Client: The target is a DUF5615 domain-containing protein from Cyanophyceae: MRILLDECAPRPLKRELADYEIRTVTEMGWSGKKNGALLRLMNQEGFTVLLTTDQNLRYQQNLEQMDVAVIVLIAPSNRLADLVPLIPGVRDVLRTITSGQVVEVGAEQNVGEVER

The starting binder is: DEKEEKEKKEMKEIRRILRELAKEFRLKNGLKENPTFVIIRNGGGIIVYITYRDKGFPDILEPIAKYNDLKEAIKDLKRELRRSKREHRRRRRQ

This is the structural model for those sequences.
């Protein structure tokens, strides 16, 4: 299983999944690639999971064709501190995720206590 | 296009409800860490569950429900949220 971390997510998030083979969009040289183009590149390079913060996904039919599944992080910001709490849920999903699935992982937020 | 905008609104509402349910679950079980909610999209349907991890306890995955469409999900999850809030209020008044 090769995981691709979307460019809108902070690179240090990779460390929370260091036991997996994980790469960033930036480190692959794929910055700025749009959804369809990104999925084709993932298929060509053997990436099967996209880890993203983009909540407006419209991929479902293309995902099955490209042998890709998507995990969407539902957080108040893209800051590392807001994303790290979701990693236990991401690990649970990774055990069962299959091609063509879009899986959203989120958590409770206390609006007055959330840091940017 | 209209279908896409409606689906966006329905998913936003589902996320809002699940965030509140995760809060009620944390309070009910005295958890230090915020539990996470998980939504699996499958065609027009969804599967929803809450997961959490507590120090000194094994990982627990609790599936909440499966729904064939988003309207059904919203209706049922709202009912569950109202029930959970009623229970929380009762415990506070003891």
């Amino acid at each position: 299983m090769r995981i691709l971390l979307d460019e809108c997510a902070p690179r240090p998030l990779k460390r929370e999944l260091a036991d997996y083979e994980i790469r960033t969009v930036t480190e692959m040289g794929w910055s700025g690639k749009k959804n369809g183009a990104l999925l084709r590149l993932m298929n060509q390079e053997g990436f099967t999971v996209l880890l993203t913060t983009d909540q407006n996904l419209r991929y479902q039919q293309n995902l099955e064709q490209m042998d890709v599944a998507v995990i969407v992080l539902i957080a108040p910001s893209n800051r590392l501190a807001d994303l790290v709490p979701l990693i236990p849920g991401v690990r649970d999903v990774l055990r069962t995720i299959t091609s063509g699935q879009v899986v959203e992982v989120g958590a409770e937020q206390n609006v007055g206590e959330v840091e940017r | 296009d209209e279908k896409e905008e409606k689906e966006k609104k329905e998913m936003k509402e589902i996320r809002r409800i699940l965030r509140e349910l995760a809060k009620e679950f944390r309070l009910k079980n005295g958890l230090k860490e915020n539990p996470t909610f998980v939504i699996i999209r499958n065609g027009g349907g969804i599967i929803v569950y809450i997961t959490y991890r507590d120090k000194g306890f094994p990982d627990i995955l609790e599936p909440i429900a499966k729904y064939n469409d988003l309207k059904e999900a919203i209706k049922d999850l709202k009912r569950e949220l109202r029930r959970s809030k009623r229970e929380h209020r009762r415990r506070r008044r003891q």

Consultant: All structures and binding effects here are computed predictions, not laboratory measurements.

Client: The binder's Arg93, in its second helix, makes no steady target contact. What would you expect from Arg93 to Ala?

Consultant: Expect stronger binding. Ala93 makes no steady contact either, so the benefit is probably indirect. This becomes the parent, the design we build on.

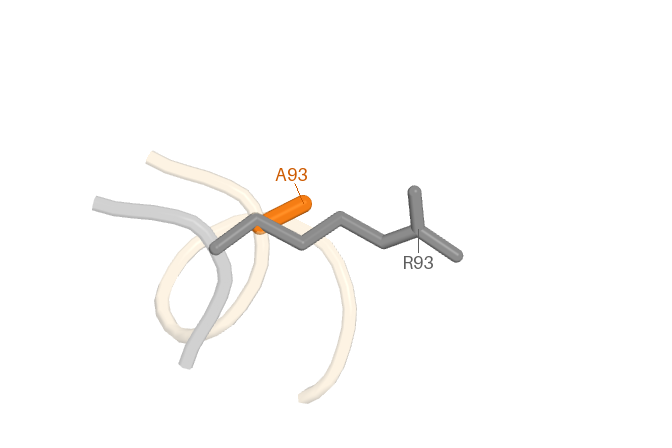
Arg93 to Ala, with no target residue nearby; close-ups show old side chains gray, new ones orange and target residues blue. Only one of the repeated predictions is pictured each time, with dashes for its possible hydrogen bonds; the discussion ignores those that don't recur across predictions.

Client: Ala22, in the first helix, grazes the target's Glu108. True or false: Ala22 to Asn weakens binding.

Consultant: True, it is predicted to bind far less tightly. No reliable bound arrangement emerges. Asparagine is polar and a poor helix former, which may unsettle this spot.

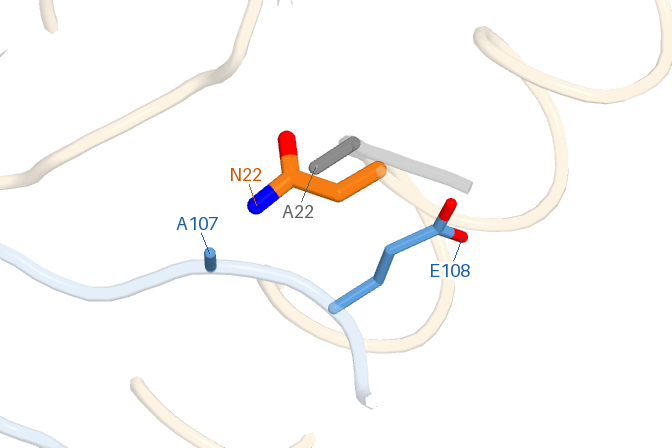
Ala22 to Asn, overlaid on the parent's pose, near target Ala107 and Glu108.

Client: Arg41, in the first strand, rests against the target's Val102 and pairs with its backbone. How does Arg41 to Asn affect recognition?

Consultant: Predicted recognition suffers. Asn41 keeps both interactions, so they don't explain the loss; asparagine may simply suit a strand less well.

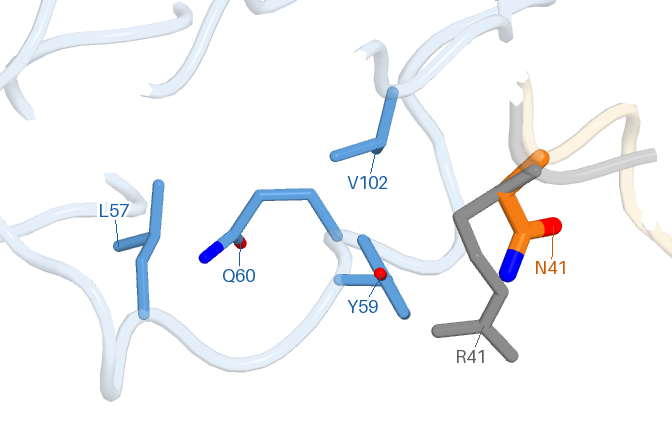
Arg41 to Asn, near target Leu57, Tyr59, Gln60 and Val102.

Client: Next along, Asn42 has no steady target contact. Would Asn42 to Lys give a firmer hold?

Consultant: Yes, firmer in the model, and we keep it. Lys42 has no steady contact itself, but neighboring Arg41 now leans on the target's Glu104, which may help.

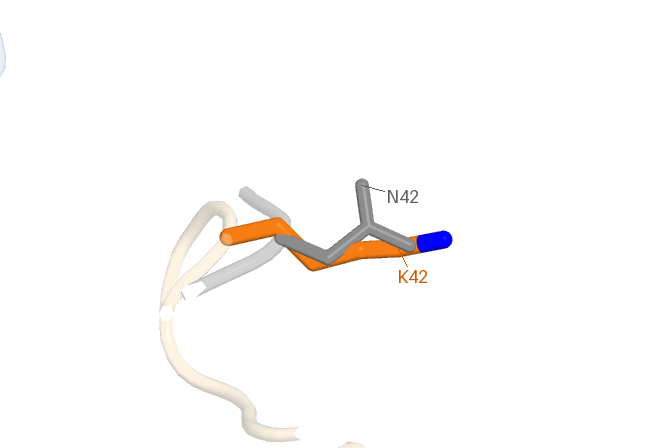
Asn42 to Lys, with no target residue close enough to draw.

Client: Arg41 now has a salt bridge to Glu104 alongside its Val102 contacts. Is Arg41 to Gln tighter or looser than the parent?

Consultant: Neither; predicted affinity is similar, so the parent stays. Gln41 retains the Val102 contacts and hydrogen-bonds to Glu104. Reach may matter more than charge here, since the shorter asparagine fared worse, though in an earlier parent.

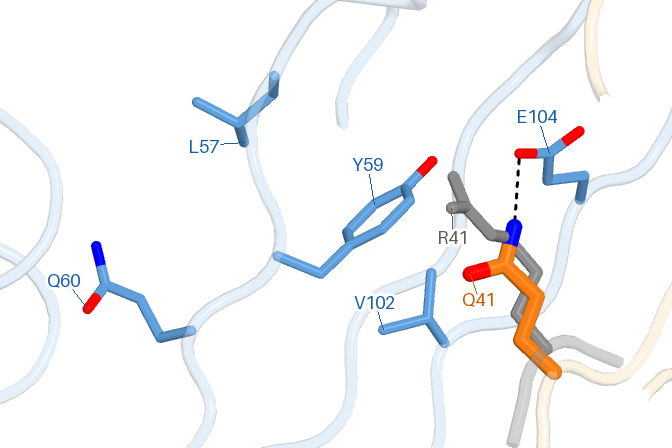
Arg41 to Gln, with target Val102 and Glu104 among the residues drawn.

Client: In the second strand, Tyr49 brushes the target's Val93 and Thr51 its Asp92. What would you expect from Tyr49 to Glu together with Thr51 to Phe?

Consultant: Expect weaker binding. Phe51 lies against Asp92, but Glu49 finds no steady partner, and Arg41 loses its salt bridge to Glu104. An acid near Val93 and Asp92 could be unwelcome, but neither substitution can be blamed alone.

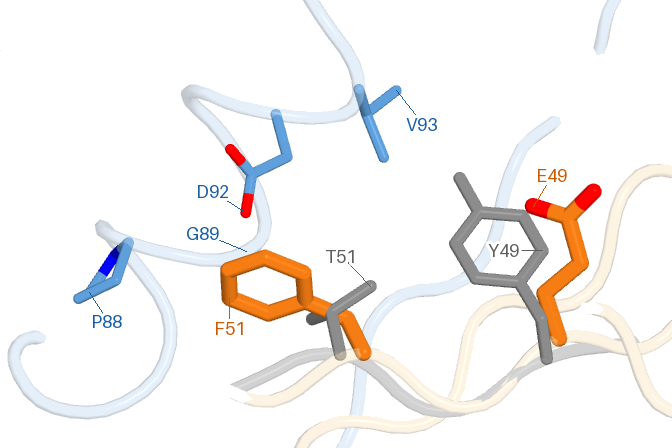
Tyr49 to Glu and Thr51 to Phe, near target Pro88, Gly89, Asp92 and Val93.

Client: Asp59, in a binder loop, forms a salt bridge with the target's Arg95. True or false: Asp59 to Glu binds less tightly.

Consultant: True, far less tightly by prediction. Glu59 settles against the target's Pro88 instead, and the binder's Arg53 also loses its salt bridge to Asp92. The charge is unchanged, so the extra length probably disturbs the loop's fit.

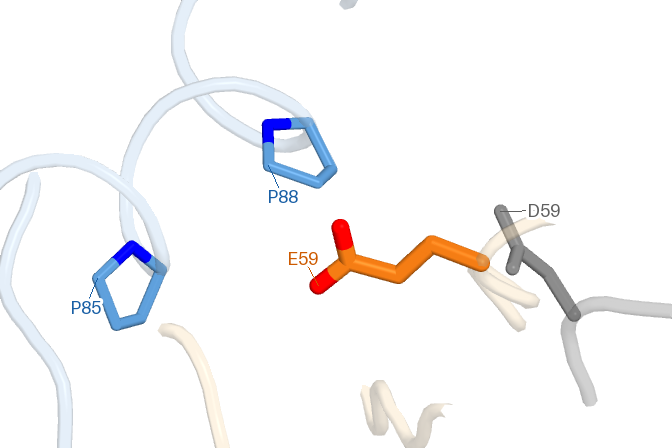
Asp59 to Glu, with the old binder overlaid on the new pose, near target Pro85 and Pro88.

Client: Ile40, in the first strand, sits against the target's Val103. What does Ile40 to Lys do for recognition?

Consultant: Predicted recognition suffers badly, and no dependable complex forms. Lysine would likely bury a charge against a hydrophobic surface.

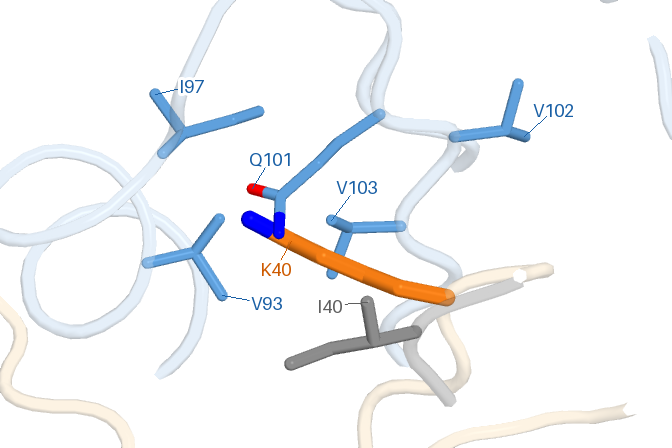
Ile40 to Lys, overlaid on the parent's pose, near target Val93, Ile97 and Val103.

Client: Phe37 lies against the target's Ile74, Gly106 and Ala107, and pairs with the Gly106 backbone. Would Phe37 to Ser hold more firmly?

Consultant: No, far less firmly in the model. The binder shifts, Ser37 only skims Gly106 and Glu108, and the first helix loses contacts with Ile74 and Glu108. The ring apparently anchors both strand and helix.

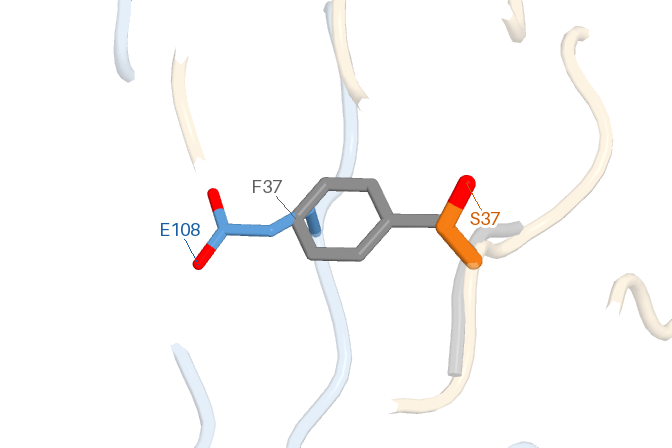
Phe37 to Ser, with the old binder overlaid on the new pose, near target Glu108.

Client: The binder's loop residue Arg53 makes a salt bridge with Asp92 but sits near the like-charged Arg95. Is Arg53 to Asp tighter or looser?

Consultant: Looser, by prediction. Asp53 touches Pro88 and forms no salt bridge with Arg95. Losing the attraction to Asp92 seems to outweigh any relief from repulsion.

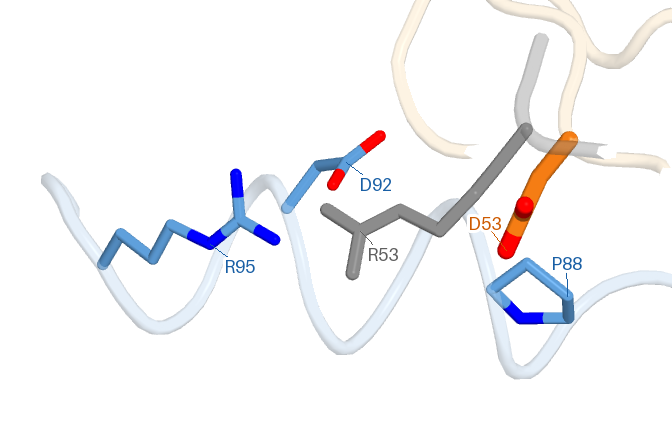
Arg53 to Asp, near target Pro88, Asp92 and Arg95.

Client: Back at Ile40, against the target's Val103, what would you expect from Ile40 to Arg?

Consultant: Expect much weaker binding. As with lysine, no convincing bound arrangement appears, suggesting that this hydrophobic site rejects long, charged side chains.

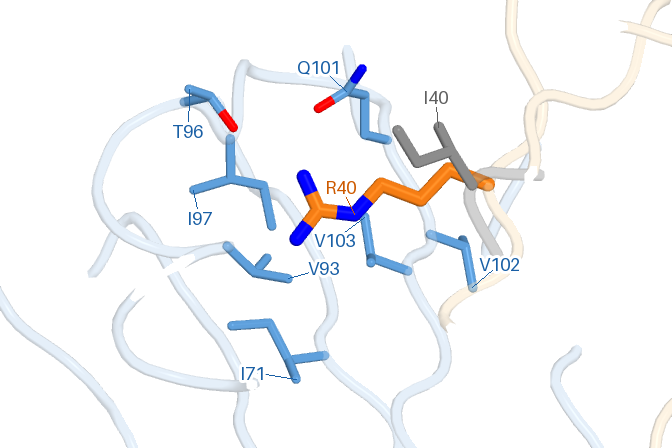
Ile40 to Arg, overlaid on the parent's pose, near target Val93, Ile97 and Val103.

Client: Val38, in the same strand, nestles against the target's Val93. True or false: Val38 to Pro loosens binding.

Consultant: True, and the predicted loss is large, with no well-defined complex. Proline lacks a backbone NH and probably distorts the strand that pairs with the target.

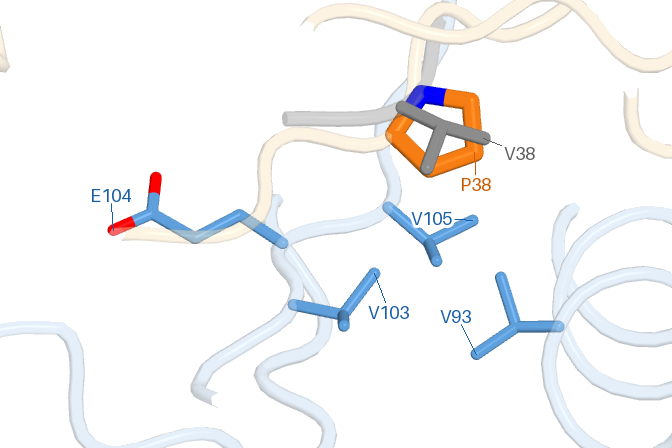
Val38 to Pro, overlaid on the parent's pose, near target Val93, Val103, Glu104 and Val105.

Client: Ile39 rests on the target's Glu104 and hydrogen-bonds to it, backbone to backbone. How does Ile39 to Arg affect recognition?

Consultant: Predicted recognition falls sharply. Despite the opposite charge nearby, the binder finds no reliable placement. Isoleucine's compact, branched shape probably supports the strand and its packing in a way arginine cannot.

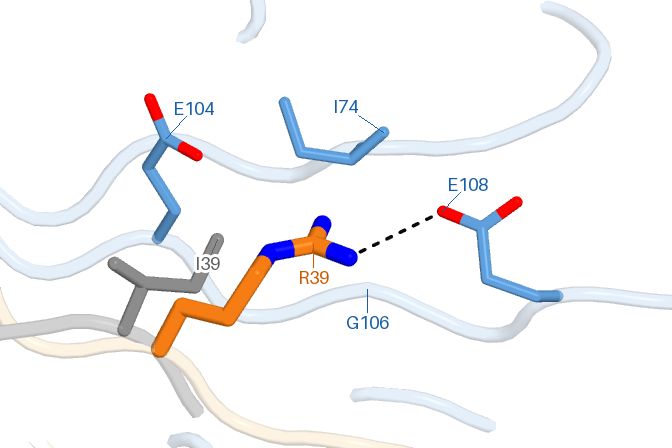
Ile39 to Arg, near target Ile74, Glu104, Gly106 and Glu108.

Client: Returning to Val38, against the target's Val93, would Val38 to Asn give a firmer hold?

Consultant: No, the modelled hold is weaker, though less damaged than with proline. Asn38 only brushes Val93 and the target strand from Val103 to Val105. A polar amide seems a poor match for these valines.

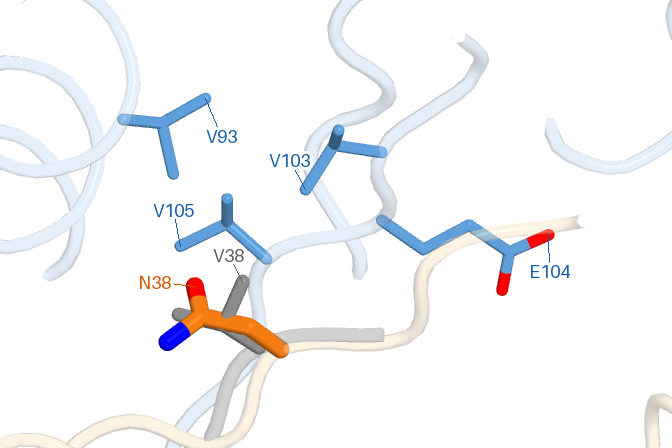
Val38 to Asn, near target Val93, Val103, Glu104 and Val105.

Client: Glu4, in the first helix, touches and forms a salt bridge with the target's Arg58, while Gly43, in a loop, has no steady contact. Is Glu4 to His with Gly43 to Lys tighter or looser?

Consultant: Tighter, by prediction, so both carry forward. His4 still lies against Arg58, and the binder's Asp1 takes over the salt bridge. Lys43 has no steady contact. That handover may help, but this step cannot separate the substitutions.

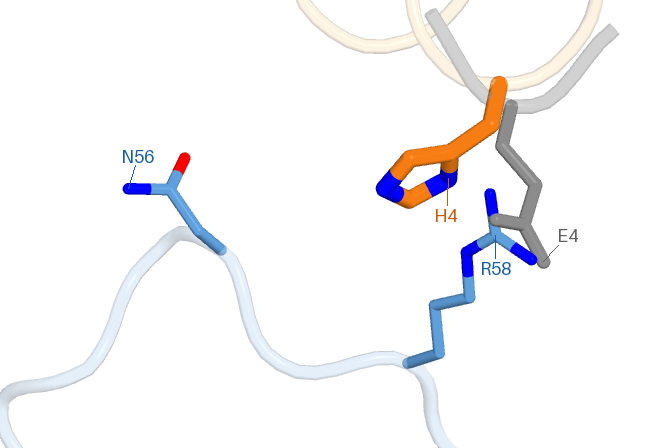
Glu4 to His, near target Asn56 and Arg58.

Client: Thr36, in the first strand, touches the target's Gly89 and Val105. What would you expect from Thr36 to Asn?

Consultant: Expect stronger binding; this is the new parent. Asn36 keeps that packing and hydrogen-bonds to the target backbone at Pro85, Gly89 and Gly106. Its amide, both donor and acceptor, seems to tie the target's helix and strand to the binder.

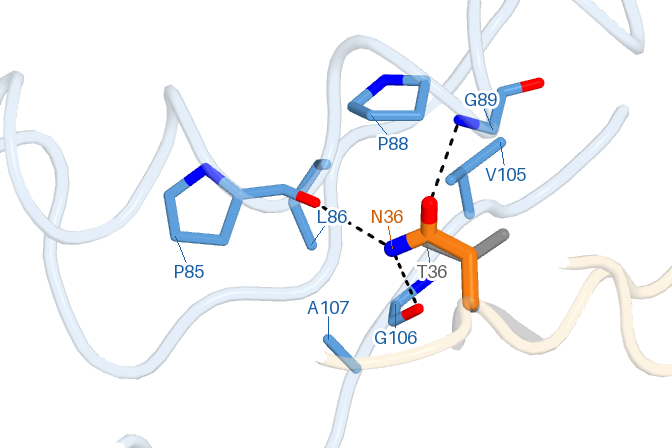
Thr36 to Asn, with target Pro85, Gly89, Val105 and Gly106 among the residues drawn.

Client: Lys8, in the first helix, grazes the target's Asn56. True or false: Lys8 to Arg binds less tightly.

Consultant: False; predicted binding is roughly equal, and Lys8 stays. Arg8 makes the same glancing contact, so the swap probably offers the target nothing new.

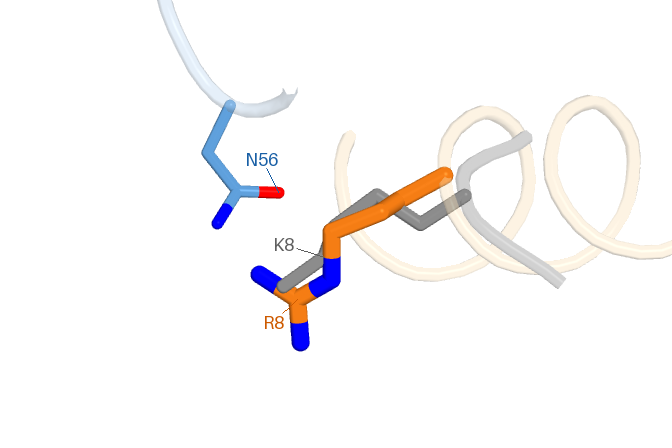
Lys8 to Arg, near target Asn56.

Client: Ala22 still just brushes the target's Glu108. What does Ala22 to Leu do for recognition?

Consultant: Predicted recognition is essentially unchanged, so the parent stands. Leu22 presses on Ala107 and Glu108, but Phe37 loses Ala107 and Asp59 loses its salt bridge, perhaps cancelling the gain. Since leucine is tolerated, asparagine's problem was probably not size.

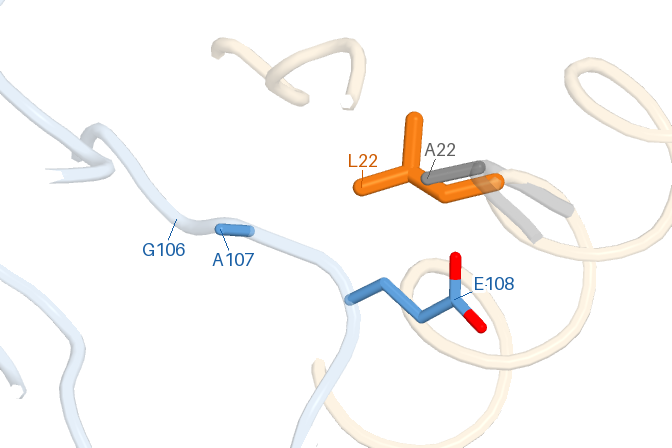
Ala22 to Leu, near target Gly106, Ala107 and Glu108.

Client: Which design is best overall?

Consultant: The one combining Glu4 to His, Thr36 to Asn, Asn42 to Lys, Gly43 to Lys and Arg93 to Ala. It has a confidently modelled interface and is predicted to bind far better than the start: DEKHEKEKKEMKEIRRILRELAKEFRLKNGLKENPNFVIIRKKGGIIVYITYRDKGFPDILEPIAKYNDLKEAIKDLKRELRRSKREHRRRRAQ

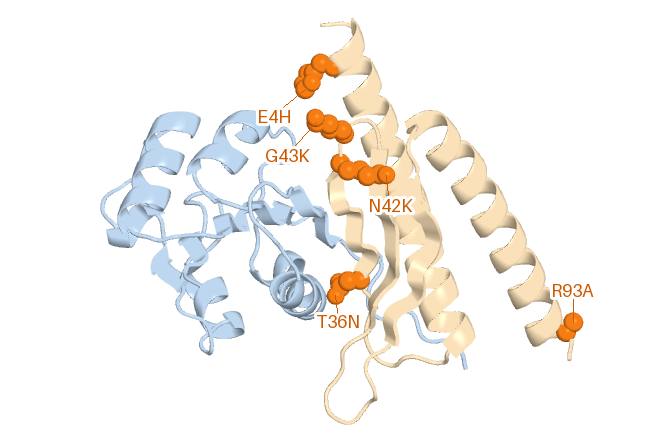
The final complex, target pale blue and binder pale orange, with side chains that differ from the start as orange spheres.

Client: So what does this target want from a binder?

Consultant: The predictions favor a binder strand whose residues 37, 39 and 41 pair with the target backbone at Gly106, Glu104 and Val102. It needs hydrophobic side chains: Phe37 against Ile74 and Ala107, Val38 against Val93, Ile39 across Glu104 and Ile40 against Val103. Flanking these, they favor asparagine at 36 to bond with the target backbone, and a long polar residue, arginine or glutamine, at 41.

Around that core, the binder's Arg15 and Arg26 meet the target's Glu104 and Glu108, and Asp59 meets Arg95. The predictions favor keeping aspartate at 59, arginine at 53, and a nonpolar, helix-friendly residue at 22. They argue against proline in the pairing strand, shrinking Phe37, or putting polar or charged side chains at 38 to 40, even with an opposite charge nearby.